# Designing a minibinder for 5-hydroxyisourate hydrolase

The target was a bacterial 5-hydroxyisourate hydrolase.

Target sequence: MGLSTHILDLVTGMPAKGVKVSLSIDGEPAGESVTNDDGRCTDLLGARPLKAGVYRLVFHAGDYLGRSDEPPFFDVIPIDFTVTDTERHYHVPLLLSPFGYSTYRGS

Starting binder sequence: GEEELIKLAKERAKNLKDVLGDDPDKEIVKEQYKLLLRYLKKYVKKKDPGLVGKFNRQFAKEMNKEFKDLDIDPDEYQ

Computed backbone of the complex, before any changes:
């Protein structure tokens, strides 16, 4: 539909599976999912159309990063972004390292 | 060996392409390439230190195949 995310673990170069991701829209819970084997969430918004508003994706990176021998630095990573054009697709990936991350609006 | 190195480079370049999506900003691609390369070089060095140079060249080659007009020069990212 109109919103996608994808997590890549930069240490391994592999998709990050099993990461909980939650979505809220204008402060209201809207969805929750866990990344699949490809590191994607496919059903955060479900069949709902995009609406204009402030979206927050929360990546629960700490549980994923804590699978190593060291305690994680990150707990959750919230990304706020604005949806204005409801007729385009928004791809918001997470490129994840133990002490840093990147995101941007993809396609 | 060398076959496994090529498979690694291909897979990791494809994974980066997949997460970044269609037509990403080239400067974003280069920054993520640089970060991923650092981790992959450590992995290759642990497995077979003699292959790190070949891996650097192969990974740049695979990245240039996955991302149009990227033109990564592996000598710039040693």
């Amino acid at each position: 539909m109109g919103l996608s995310t994808h997590i890549l673990d930069l240490v391994t170069g592999m998709p990050a599976k099993g990461v909980k991701v939650s979505l809220s829209i204008d402060g209201e819970p809207a969805g929750e999912s866990v990344t699949n084997d490809d590191g994607r969430c496919t059903d955060l918004l479900g069949a709902r159309p995009l609406k204009a508003g402030v979206y927050r994706l929360v990546f629960h990176a700490g549980d994923y990063l804590g699978r190593s021998d060291e305690p994680p630095f990150f707990d959750v990573i919230p990304i706020d972004f604005t949806v204005t054009d409801t007729e385009r697709h928004y791809h918001v990936p997470l490129l994840l390292s133990p002490f840093g991350y990147s995101t941007y609006r993809g396609s | 060996g060398e076959e496994e190195l090529i498979k690694l480079a291909k897979e990791r370049a494809k994974n980066l392409k997949d997460v970044l999506g269609d037509d990403p900003d080239k400067e974003i691609v280069k920054e993520q390439y640089k970060l991923l390369l650092r981790y992959l070089k450590k992995y290759v060095k642990k497995k077979d230190p003699g292959l790190v140079g070949k891996f650097n060249r192969q990974f740049a080659k695979e990245m240039n195949k996955e991302f149009k007009d990227l033109d990564i020069d592996p000598d710039e990212y040693q």

All structures and binding outcomes were computed predictions, not measurements.

## The first helix and its neighbors

The starting design served as the template, and the first candidate carried G21A. Binder Gly21, in the loop after the first helix, only grazed target Tyr104. The substitution was predicted to make the design bind worse. Ala21 packed against target His91, so the contacts did not explain the loss; the loop may have needed glycine's backbone freedom.

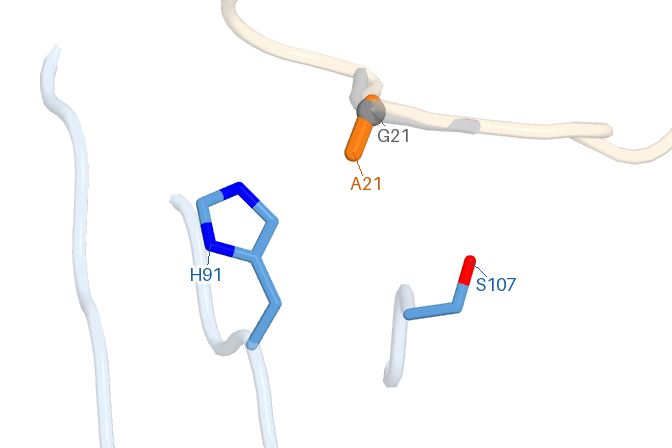
G21A near target His91 and Ser107, with the old side chain gray, the new one orange and target residues blue. Throughout, dashed lines are the polar contacts of just the one model drawn; the description keeps to bonds found in a majority of the models.

The next candidate was L16F/D18E/G21W. In the first helix, Leu16 packed against target Leu8, and the backbone of Asp18 hydrogen-bonded to target His6. Introduced together, these substitutions were a major setback for predicted binding. No reliable bound structure emerged. Two new aromatic rings may have crowded the interface, although neither was tested alone.

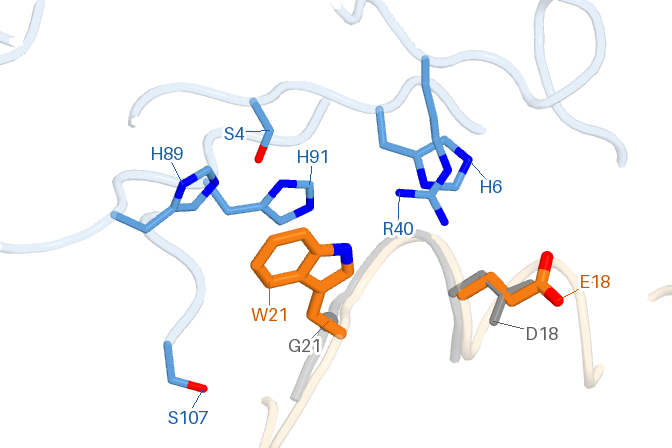
G21W and D18E near target His6, Arg40, His91 and Ser107.

N15Y/V19F/L36M involved two helices. Asn15 hydrogen-bonded to the backbone of target Gly13, and Leu36, in the second helix, touched target Leu10. Val19 nestled against target His6, Ile7, Leu8 and Leu95, with a backbone hydrogen bond to His91. Predicted affinity was far lower than the template's, and the binder could not be placed with confidence. Phenylalanine may have been too large for valine's site.

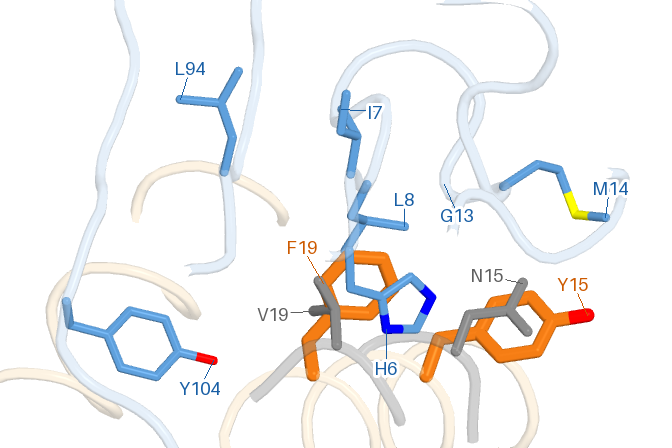
V19F and N15Y near target His6, Ile7, Leu8, Gly13 and Met14.

D18L/V19G/L35W changed Asp18 and Val19 again, along with Leu35, another neighbor of target Leu10. The modelled association seemed to deteriorate sharply, leaving no dependable pose. Glycine removes valine's packing surface and tends to destabilize helices, but the other substitutions could also have been responsible.

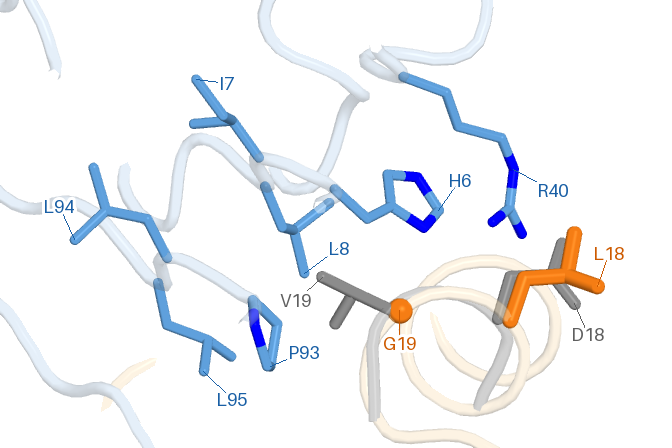
V19G and D18L, laid onto the earlier design's pose, near target His6, Ile7, Leu8 and Leu95.

## Around target Leu95 and Tyr104

I28F altered a second-helix residue that packed against target Tyr104. The predicted verdict for binding was improvement. Phe28 kept that contact and also reached target Leu95 and Ser102. Its broad ring probably covered this surface more fully, outweighing the loss of a hydrogen bond from binder Gln32 to Ser102. This candidate became the template.

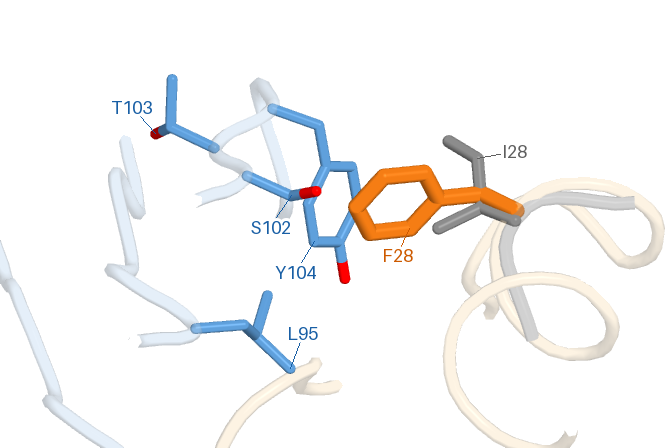
I28F beside target Leu95, Ser102, Thr103 and Tyr104.

L16W/L20N/G21H combined changes at Leu16 and Gly21 with one at Leu20, which packed against target Leu95 and Tyr104 and hydrogen-bonded to the latter through its backbone. The set was predicted to make the design bind much worse, with no credible complex. Polar asparagine was plausibly a poor replacement in this hydrophobic patch, though its effect was not isolated.

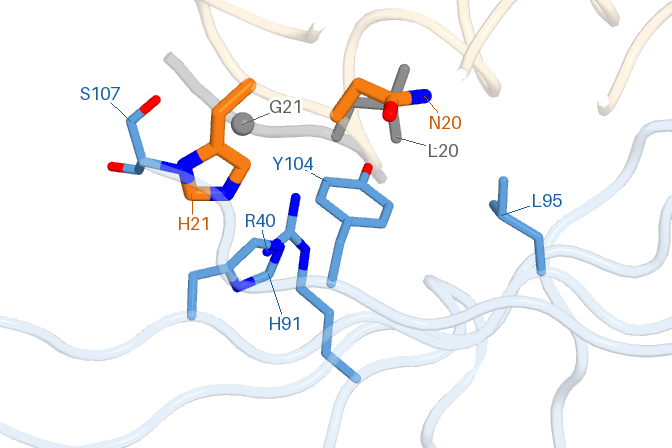
L20N and G21H near target His91, Leu95, Tyr104 and Ser107.

## The edges of the interface

R12E/L16A/G21T again replaced Leu16 and Gly21, and also Arg12, a first-helix residue that hydrogen-bonded to the backbone of target Thr12 and lay against Gly13 and Met14. The combination was a severe setback for computed binding, and the pose became uncertain. Glutamate cannot donate arginine's hydrogen bond, and alanine offers less packing surface than leucine; either might have mattered.

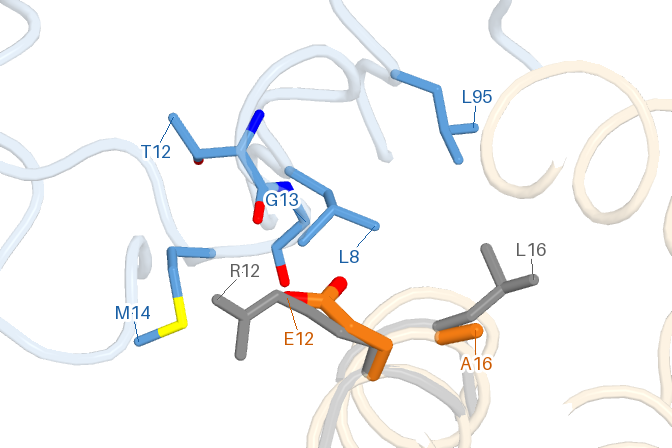
R12E and L16A, laid onto the earlier design's pose, near target Leu8, Thr12, Gly13 and Met14.

D22Y changed a loop residue whose backbone hydrogen-bonded to target Ser107. Predicted affinity was similar to that of the template, which was retained. Tyr22 made the same bond and added no packing. A contact made through the backbone can survive a very different side chain, which probably explained the tolerance.

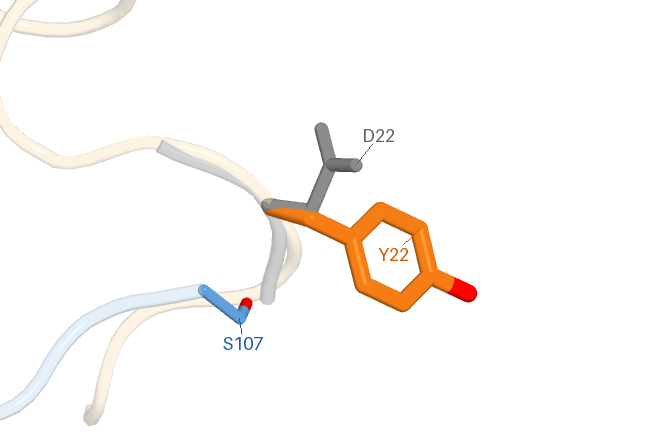
D22Y beside target Ser107.

Y39L replaced a second-helix tyrosine that rested on target Leu10 and Val11. The modelled association seemed to deteriorate greatly. Leu39 lost Val11 and only brushed Leu10. Binder Ile or Leu side chains are hydrophobic, but this one apparently could not fit the target loop well enough to benefit. Elsewhere, binder Leu35 lost target Leu10, while binder Arg12 lost target Met14 and gained a hydrogen bond to the Val11 backbone, suggesting a wider shift.

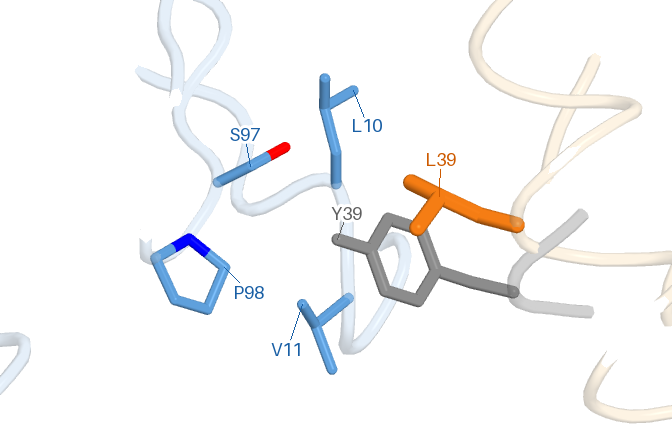
Y39L near target Leu10, Val11, Ser97 and Pro98.

K54L lay in the third helix, where Lys54 had no lasting contact with the target. The predicted verdict was essentially no change, and the template stayed. Leu54 also remained clear of the target, the likely reason for the neutral result. A contact between binder Glu11 and target Met14 disappeared at no evident cost.

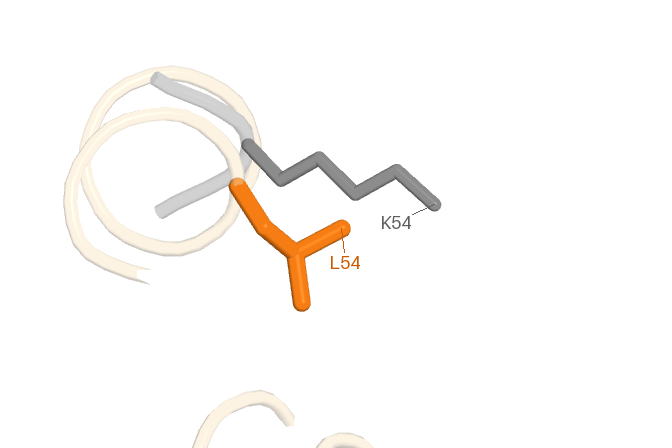
K54L, with no target residue close enough to be drawn.

## The second helix and its surroundings

R12S/L16Y/Q32Y replaced Arg12, at target Thr12 through Met14, Leu16, at target Leu8, and Gln32, which packed against target Leu95. These substitutions were predicted to make the design bind far worse. Without a trustworthy pose, the cause remained open: serine lacks arginine's reach, and the tyrosines may have been too bulky.

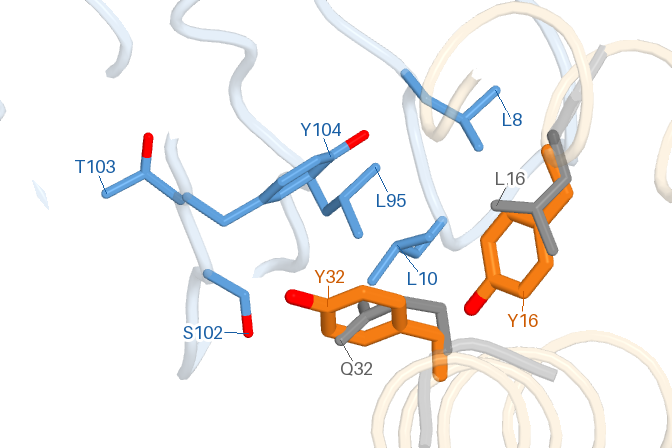
Q32Y and L16Y near target Leu8, Leu10, Leu95 and Tyr104.

F28I/G50Y/D75E exchanged the ring that touched target Leu95, Ser102 and Tyr104, plus two residues away from the interface. In this binder, the set was a setback for predicted binding. Ile28 touched only Tyr104, and binder Gln32 regained its hydrogen bond to Ser102. Since Tyr50 and Glu75 made no steady target contacts, the result agreed with the earlier inference that the ring was worth more than that bond.

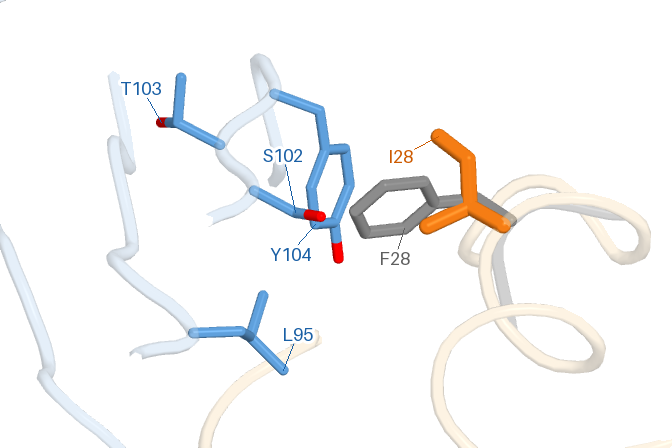
F28I beside target Leu95, Ser102, Thr103 and Tyr104.

In D25S/Q32I/L35I, the loop residue Asp25 had no stable target contact, Gln32 touched target Leu95, and Leu35 touched target Leu10. Predicted affinity was higher than the template's. Ile32 bridged Leu10 and Leu95, Ile35 kept Leu10, and Ser25 stayed off the target, while binder Glu11 lost target Met14. A nonpolar residue between two leucines was a plausible source of the gain, though it was not tested separately. All three substitutions were carried forward.

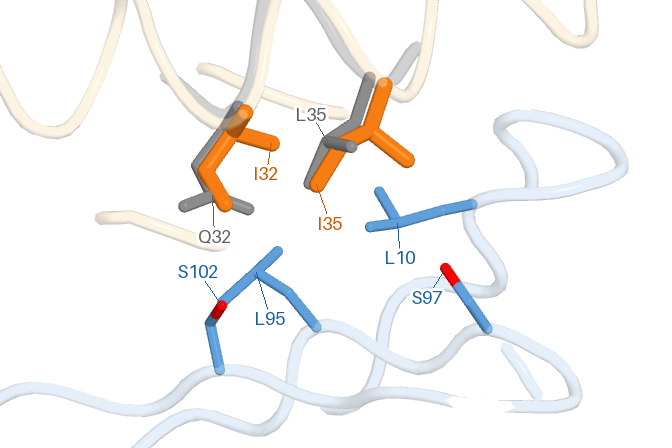
Q32I and L35I near target Leu10, Leu95, Ser97 and Ser102.

Y39N/K45R/M63V changed the tyrosine on target Leu10 and Val11, together with Lys45 and Met63, neither of which held a target contact. The modelled association seemed to improve. Asn39 packed against Val11 and hydrogen-bonded to the backbone of Leu10, although binder Leu16 loosened from target Leu8. Unlike leucine, asparagine could pair with the loop's backbone, which may have helped. Arg45 and Val63 remained off the interface but could have acted indirectly. This candidate became the template.

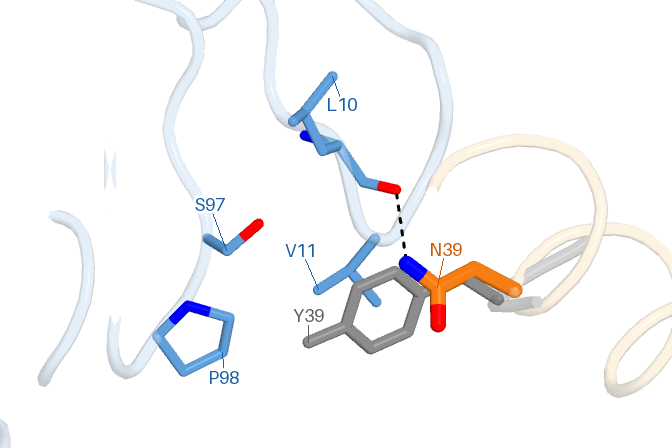
Y39N near target Leu10, Val11, Ser97 and Pro98.

## Around target Leu8 and Leu10

V19S/I35L/N39T replaced Val19, then packed against target His6, Leu8 and Leu95, and the Ile35 and Asn39 at target Leu10. The predicted verdict was impairment. Ser19 gained a hydrogen bond to His6 but lost Leu95. Leu35 kept Leu10, and Thr39 hydrogen-bonded to the backbones of both Leu10 and Val11. Binder Asp18 lost its bond to His6, and binder Ile32 lost Leu10. The new hydrogen bonds apparently did not compensate for the lost contacts.

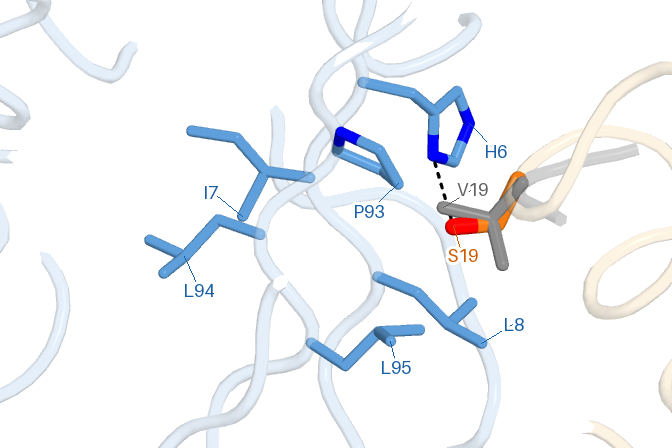
V19S near target His6, Ile7, Leu8 and Leu95.

N15D/L20W/L36E changed the binder's contacts with target Gly13, with Leu95 and Tyr104, and with Leu10, respectively. It was predicted to make the design bind much worse, and no convincing pose was found. Aspartate cannot donate asparagine's hydrogen bond, tryptophan needs more room than leucine, and glutamate is costly to bury. Their effects could not be separated.

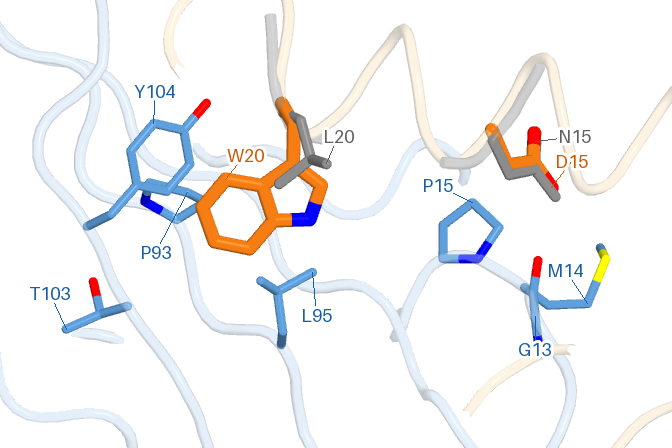
L20W and N15D, laid onto the earlier design's pose, near target Gly13, Met14, Leu95 and Tyr104.

L16Q altered a residue that by then only skimmed target Leu8. The substitution was a setback for predicted binding. Gln16 skimmed Leu8 too, and binder Asp22 gained a backbone hydrogen bond to target Ser107, so the contacts offered no explanation. Leucine may have helped support the binder's own fold.

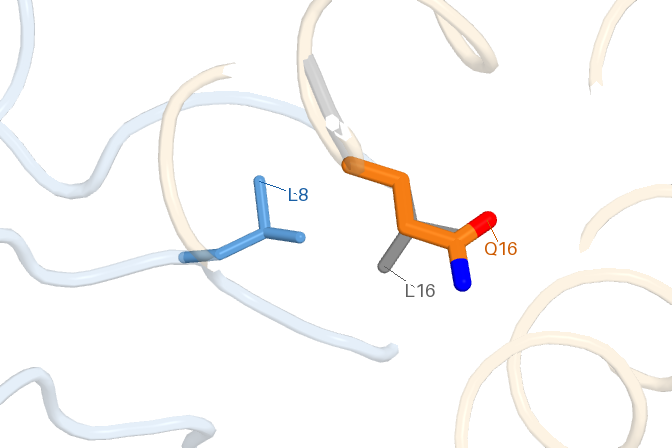
L16Q beside target Leu8.

## What the target favored

The best design carried D25S/I28F/Q32I/L35I/Y39N/K45R/M63V. It had a confidently modelled interface and was predicted to bind far better than the starting design.

Final binder sequence: GEEELIKLAKERAKNLKDVLGDDPSKEFVKEIYKILLRNLKKYVRKKDPGLVGKFNRQFAKEVNKEFKDLDIDPDEYQ

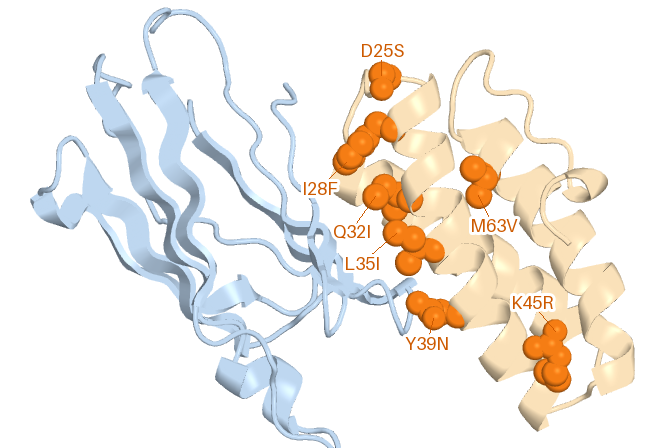
The final complex, with the target pale blue, the binder pale orange and side chains that differ from the start as orange spheres.

The predictions favored a closely fitted hydrophobic surface over target Leu8, Leu10, Leu95 and Tyr104. The binder supplied compact Val19, aliphatic residues at 20, 32, 35 and 36, and Pro24. The aromatic ring of Phe28 was the one gain isolated by a single substitution.

At the rim, the favored design hydrogen-bonded to the target's backbone through Arg12, Asn15 and Asn39, while its own backbone at 18 through 20 engaged target His6, His91 and Tyr104. Positions 22 and 54 each tolerated a very different side chain.

The predictions argued against alanine at 21, glutamine at 16 and especially leucine at 39. Less certainly, because those substitutions came in groups, they also disfavored removing Arg12 or Asn15, putting bulky rings at 16 or 19 through 21, and trading hydrophobic packing for polar or charged side chains.